Q: The target is a DUF695 domain-containing protein from Gammaproteobacteria: MLRVILFTGILLITASTHAEKRMEVLRDIINSDQWAVAEGTHNDLPLMIRFRNKLSKDSSISNHPQLIRIYWDYSPHESGMPSTDDSQSMEVFENRLVDALETDLSGVLAAAITTNGYREWVWYCVSTEVFAESLHNMPQETEPYPIEIEAESDPEWDYFFSQVRPE

The starting design is a 75-residue minibinder: MRENYDFFLVIVIREPLKLEKVLDIIAKAAKREGYSKEEIKEILEKVREEIESGLLSPIDALEIILAYLRKRKRK

Structure prediction before any mutation:
């Protein structure tokens, strides 16, 4: 009995130390606030992606296995990008969600993709339940945010590293 | 299954974007696209106004203007 408790305590301390190290690395990356902007095309339409340049599979992936993709439709300007008014509305939404999720590392904003009359935010969260609670509790507008949300498990962040990030 | 993204420019932003950094990036991009000194000055003045008024964040202004510069010069 006493030996089992000691081994369980040692294992929990070791697991907590590894989790703390991964969270420390992720917080450092978020605090560095280093982004990149990629310009290109998607289906022959203008494409802009901004993404956190410091994220890597080796040291940055933490206990954030839930991929949350959030879509906001806009009427594109002649350049294919949102109007100033639409950009402002999307920025307010993004900033509120960043405050709700990144402050305690419940989620990480990995990228924002703007093309073809929509913006997609690429989030990795600890759980869909935590994401939904955070979205519900953050500041709201008179009207609901015009978003659609897809959630799926992606513990290796394959979507971000294989589909979104430039090579 | 991959998204069909074709990239032709990547800009790494190593520090928080400030107004003067955004203007520098835009000026260089406009020069590469063949804009005249007079055209570049006019573009930078408009960008400065939009950022200083708080209408756009520096990153959103950068994205919008880079797309604008490329479309305007296509023939």
């Amino acid at each position: 009995m006493l030996r089992v408790i000691l081994f369980t305590g040692i294992l929990l301390i070791t697991a907590s130390t590894h989790a703390e190290k991964r969270m420390e690395v992720l917080r450092d990356i978020i605090n560095s606030d280093q982004w990149a902007v990629a310009e290109g095309t998607h289906n022959d339409l203008p494409l802009m992606i901004r993404f956190r340049n410091k994220l890597s599979k080796d040291s940055s992936i933490s206990n954030h296995p839930q991929l949350i993709r959030i879509y906001w439709d806009y009427s594109p300007h002649e350049s294919g990008m949102p109007s100033t008014d639409d950009s402002q509305s999307m920025e307010v939404f993004e900033n509120r969600l960043v405050d709700a999720l990144e402050t305690d590392l419940s989620g990480v904003l990995a990228a924002a993709i703007t093309t073809n009359g929509y913006r997609e935010w690429v989030w990795y969260c600890v759980s869909t339940e935590v994401f939904a609670e955070s979205l519900h509790n953050m500041p709201q507008e008179t009207e609901p945010y015009p978003i659609e949300i897809e959630a799926e498990s992606d513990p290796e962040w394959d979507y971000f590293f294989s589909q979104v990030r430039p090579e | 299954m991959r998204e069909n993204y074709d990239f032709f420019l990547v800009i790494v932003i190593r520090e928080p974007l400030k107004l003067e950094k955004v203007l520098d990036i835009i000026a260089k991009a406009a020069k590469r696209e063949g804009y005249s000194k007079e055209e570049i000055k006019e573009i930078l003045e408009k960008v400065r106004e939009e950022i200083e008024s708080g209408l756009l964040s520096p990153i959103d202004a950068l994205e919008i203007i880079l797309a604008y510069l490329r479309k305007r010069k296509r023939k």

Where do they meet?

A: The binder's first strand pairs with the target strand from Trp35 to Thr41, and its third helix lies against target Met48, Arg50, Met81 and Arg119. All structures and binding effects here are predictions, not experimental findings. Each variant carries substitutions in the parent, the best binder so far.

Q: Is the variant with serine in place of both Met1 and Asp6 a stronger binder than the parent?

A: No, it is predicted to be equivalent, so the parent stays. Either residue at loop position 1 only grazes target Gln163. Strand position 6 hydrogen-bonds to target Thr41 through the backbone, which serine does too.

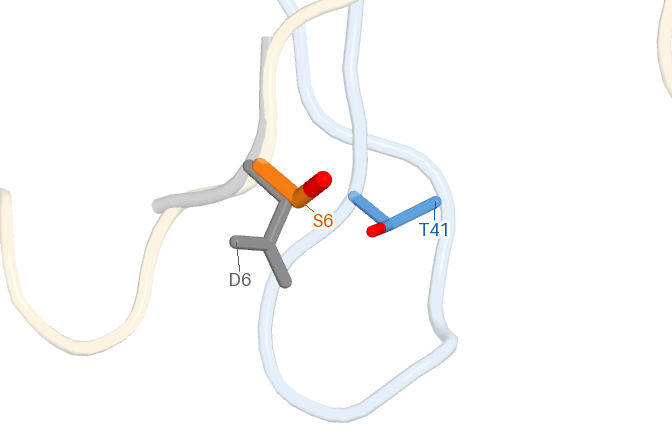
Serine in place of Asp6 beside target Thr41, with the old side chain gray, the new one orange and target residues blue. Only one of the repeated predictions is pictured each time, with dashes for its possible hydrogen bonds; some don't hold up in repeat predictions, and the text doesn't count them.

Q: Consider glutamate in place of both Phe8 and Leu55. Does that raise, lower or preserve binding?

A: It lowers predicted binding. In the parent, Phe8 on the strand rests against target Glu39 and Gly40, and Leu55, in a loop, against target Thr84. The variant cannot be placed reliably. Lost nonpolar packing and repulsion from target Glu39 are plausible causes.

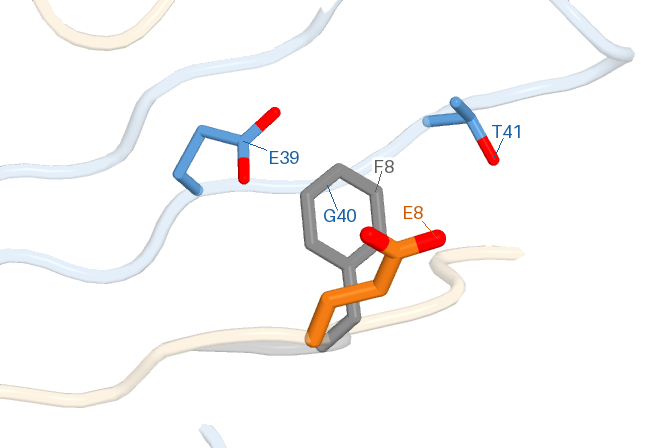
Glutamate in place of Phe8, with target Glu39, Gly40 and Thr41.

Q: True or false: tyrosine in place of Lys71 weakens binding.

A: False, predicted binding strengthens, and this variant becomes the parent. Lys71, on the third helix, lies against target Glu78 alone, while tyrosine also reaches target Leu45, Pro46 and Ser79. Binder Ile64 and Ala67 gain contacts with target Pro82 and Pro46, respectively. The broad ring may help seat the helix.

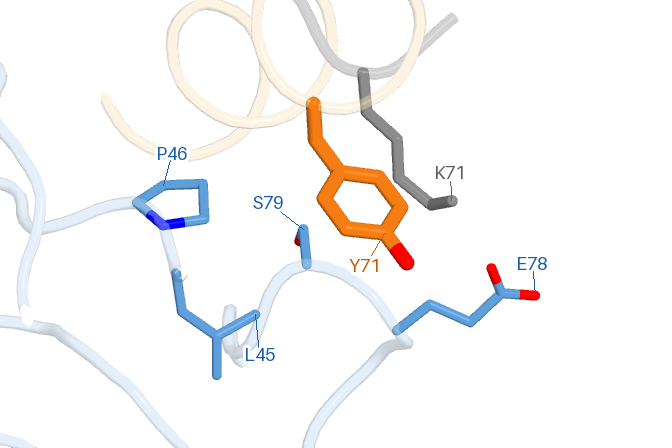
Tyrosine in place of Lys71, with target Leu45, Pro46, Glu78 and Ser79.

Q: Does serine in place of Tyr71, with aspartate in place of Arg74, improve binding?

A: No, modelled binding stays about the same, and the parent keeps Tyr71. Serine retains only the contact with target Ser79, and position 74 loses its hydrogen bond to the backbone of target Asp44. These losses leave the tie unexplained, and suggest the ring is not essential.

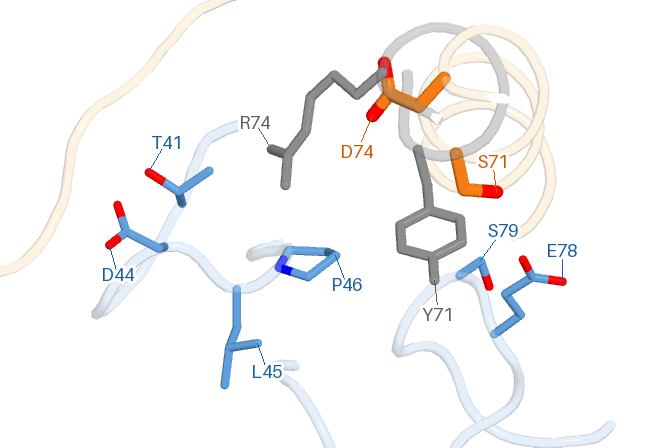
Serine in place of Tyr71 and aspartate in place of Arg74, with target Asp44, Pro46, Glu78 and Ser79.

Q: Is the variant with serine in place of Glu63 a stronger binder?

A: No, it is predicted to be far weaker, with no dependable bound structure. Glu63, on the third helix, lies against target Met48 and forms salt bridges with target Arg50 and Arg119. Short, neutral serine probably cannot satisfy those positive charges.

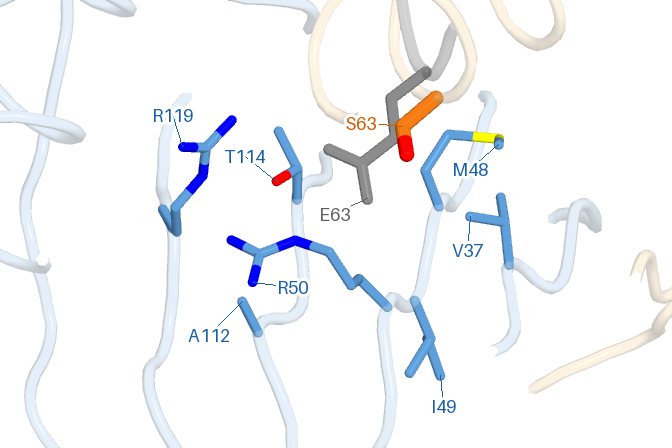
Serine in place of Glu63, with target Met48, Arg50 and Arg119.

Q: Consider glutamate in place of Arg14 and phenylalanine in place of Leu62. What happens to binding?

A: It is predicted to fall. Loop position 14 loses a faint contact with target Gln34, while phenylalanine on the third helix presses against target Val37, which leucine only brushes. The contacts do not explain the decline.

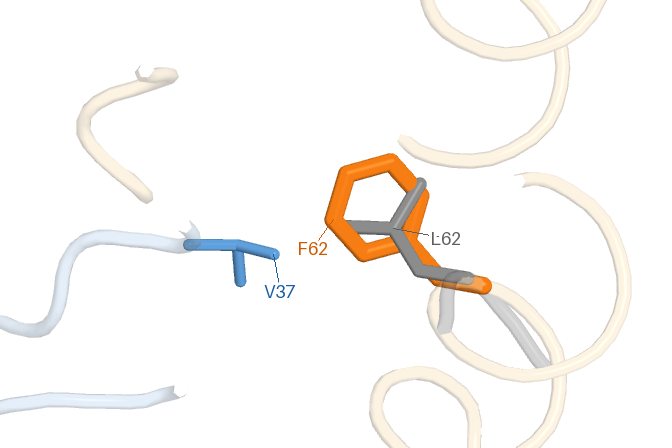
Phenylalanine in place of Leu62, with target Val37.

Q: True or false: leucine in place of Phe7, with valine in place of Ile13, weakens binding.

A: True, predicted binding is far weaker, and the binder's placement is uncertain. Phe7 sits in a nonpolar patch of target Ala38, Leu47, Ile49 and Pro166, while Ile13 pairs with target Trp35 through the backbone. Leucine may underfill the patch, though valine could share the blame.

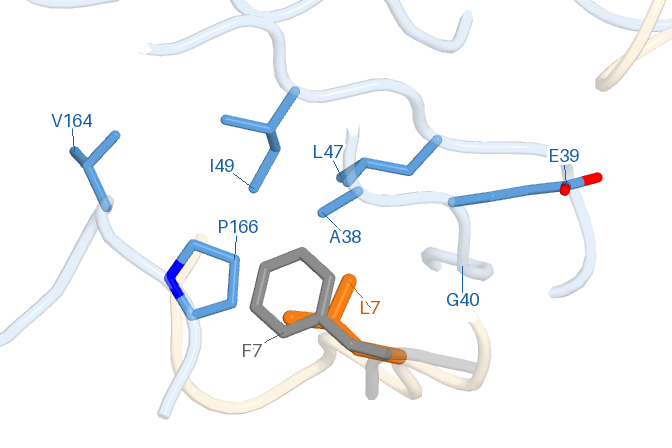
Leucine in place of Phe7, with target Ala38, Leu47, Ile49 and Pro166.

Q: Does glutamate in place of Val10, with tryptophan in place of Glu63, improve binding?

A: No, the variant is expected to bind far worse, and no clear arrangement emerges. Val10, on the strand, contacts target Ala38 and Pro166. The pair probably puts a charge against nonpolar surface while removing one that suits the target's arginines.

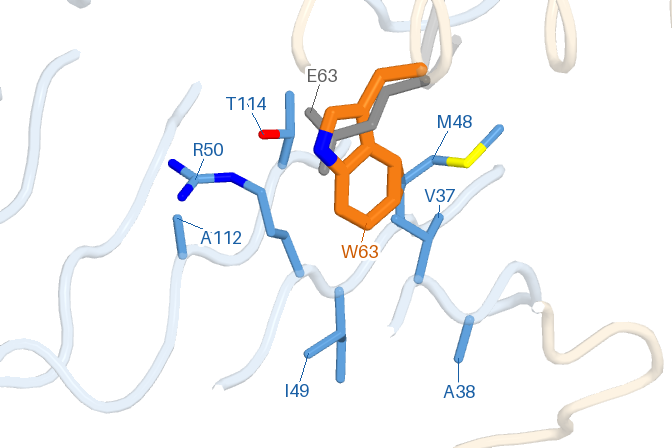
Tryptophan in place of Glu63, with target Val37, Met48 and Arg50.

Q: Is the variant with tryptophan in place of Phe7 and tyrosine in place of Glu63 stronger?

A: No, it is computed to be far weaker, and its contacts are unresolved. Tryptophan may crowd the patch that holds Phe7, but losing Glu63's salt bridges could be explanation enough.

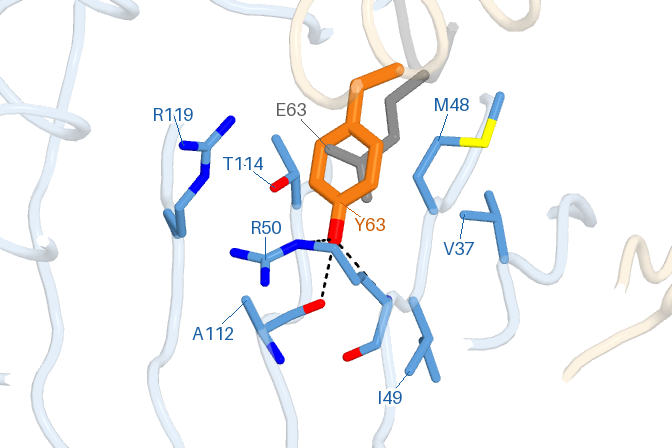
Tyrosine in place of Glu63, with target Met48, Arg50 and Arg119.

Q: Consider isoleucine in place of Leu66 and glycine in place of Ala67. Does binding rise, fall or hold?

A: It falls in the prediction. Isoleucine keeps leucine's contact with target Met48 and adds target Glu39. Glycine only skims target Pro46, Met48 and Met81, where alanine fits closely. Losing that methyl group may loosen both the packing and the helix, though the substitutions are not separated.

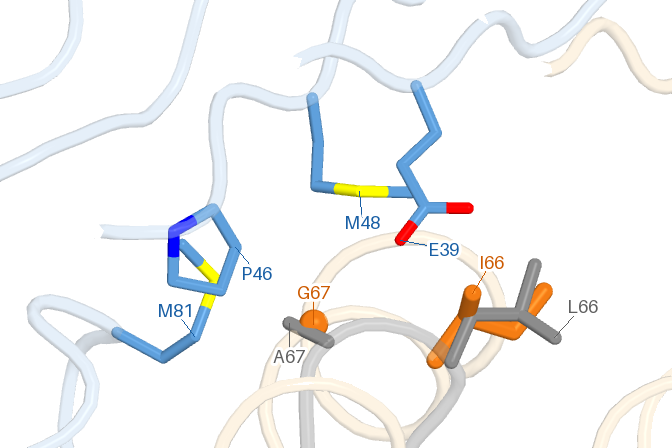
Isoleucine in place of Leu66 and glycine in place of Ala67, with target Glu39, Pro46, Met48 and Met81.

Q: True or false: glycine in place of Arg14, with arginine in place of Glu63, weakens binding.

A: True, predicted binding drops sharply, leaving no trustworthy complex. Arg14 hardly reaches target Gln34, so the likelier cause is a positive charge at position 63 facing target Arg50 and Arg119.

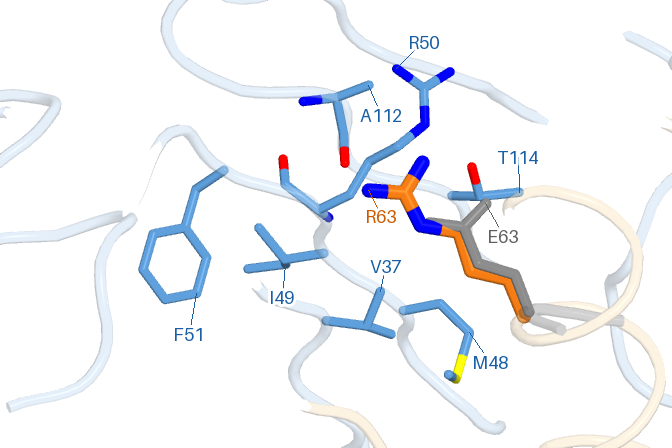
Arginine in place of Glu63, overlaid on the parent's pose, with target Met48, Arg50 and Phe51.

Q: Does proline in place of Met1, with arginine in place of Ala29, improve binding?

A: Yes, predicted binding goes up, and both substitutions enter the parent. Proline gives up a marginal contact with target Gln163. Ala29, on the first helix, has no steady partner, whereas arginine forms a salt bridge with target Glu39, which binder Leu9 and Leu66 now also lie against. That charge pair plausibly helps, though proline may contribute.

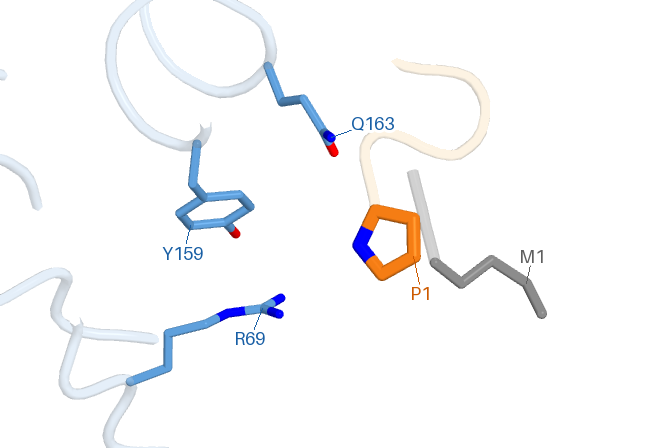
Proline in place of Met1, with target Arg69, Tyr159 and Gln163.

Q: Is the variant with methionine in place of Leu55 stronger?

A: No, it is modelled as equivalent and is not carried forward. In this parent, leucine lightly touches target Thr84 and Gln88. Methionine settles against the former and makes a backbone hydrogen bond to the latter, apparently to little effect.

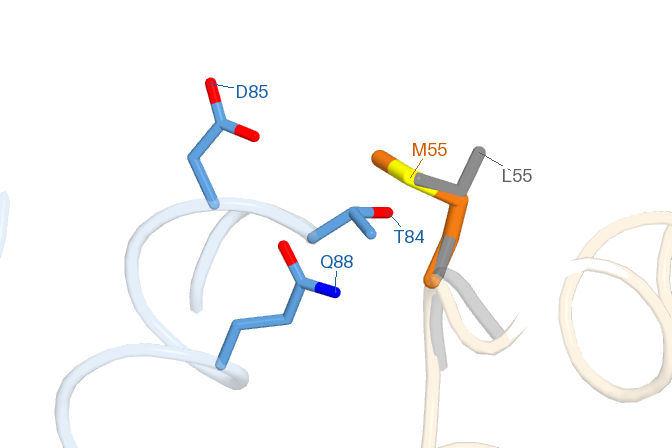
Methionine in place of Leu55, with target Thr84, Asp85 and Gln88.

Q: Consider tryptophan in place of Glu63 and isoleucine in place of Ala67. Does that raise, lower or preserve binding?

A: It greatly lowers predicted binding, and the binder has no well-defined position. In the parent, Glu63 lies against target Met48 and Arg50, and Ala67 against target Pro46, Met48 and Met81. The pair removes a negative charge and may overcrowd this helix face.

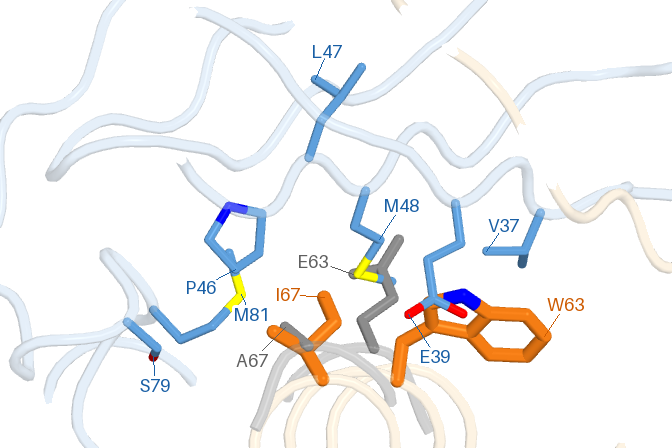
Tryptophan in place of Glu63 and isoleucine in place of Ala67, with target Pro46, Met48 and Met81.

Q: True or false: threonine in place of Asp6, with asparagine in place of Ile64, weakens binding.

A: False, predicted binding strengthens, and both are kept. On the third helix, asparagine trades isoleucine's packing against target Met81 and Pro82 for a hydrogen bond to target Ser87. Threonine, which generally suits strands, keeps the backbone bond to target Thr41. Binder Arg2 and Asn4 gain backbone pairing with target Gln163 and Asn43, respectively. Either substitution could be responsible.

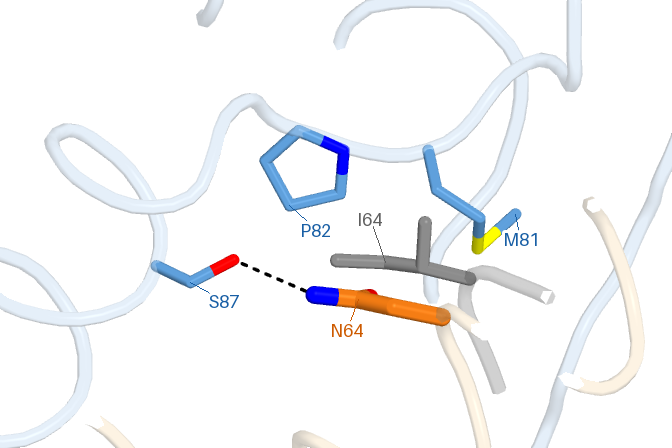
Asparagine in place of Ile64, with target Met81, Pro82 and Ser87.

Q: Which design is best overall?

A: The one carrying Pro1, Thr6, Arg29, Asn64 and Tyr71. Its interface is confidently modelled, and it is predicted to bind far better than the start: PRENYTFFLVIVIREPLKLEKVLDIIAKRAKREGYSKEEIKEILEKVREEIESGLLSPIDALENILAYLRYRKRK

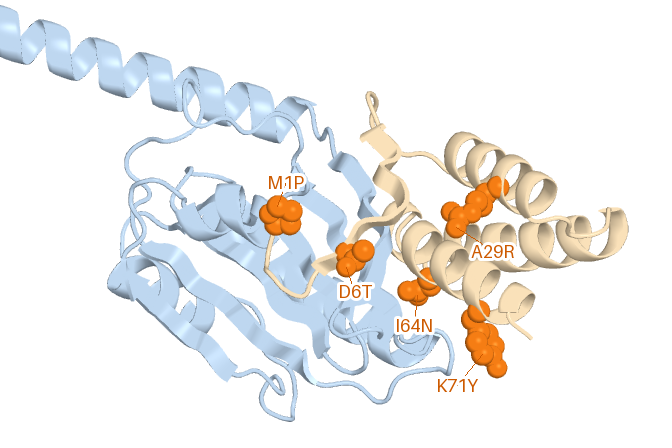
The final complex, with the target pale blue, the binder pale orange and substituted side chains as orange spheres.

Q: What does this target want from a binder?

A: The predictions favor a strand paired along target Trp35 to Thr41, with nonpolar side chains like binder Phe7, Phe8 and Val10. On the third helix, they most clearly favor glutamate at 63, facing target Arg50 and Arg119, and probably alanine at 67. Tyrosine at 71 helps, though it seems replaceable. Arginine at 29 near target Glu39 and asparagine at 64 near target Ser87 accompany gains, each with a partner substitution. The predictions argue against replacing Glu63 and, less certainly, against acids at 8 or 10, a smaller side chain at 7 or glycine at 67.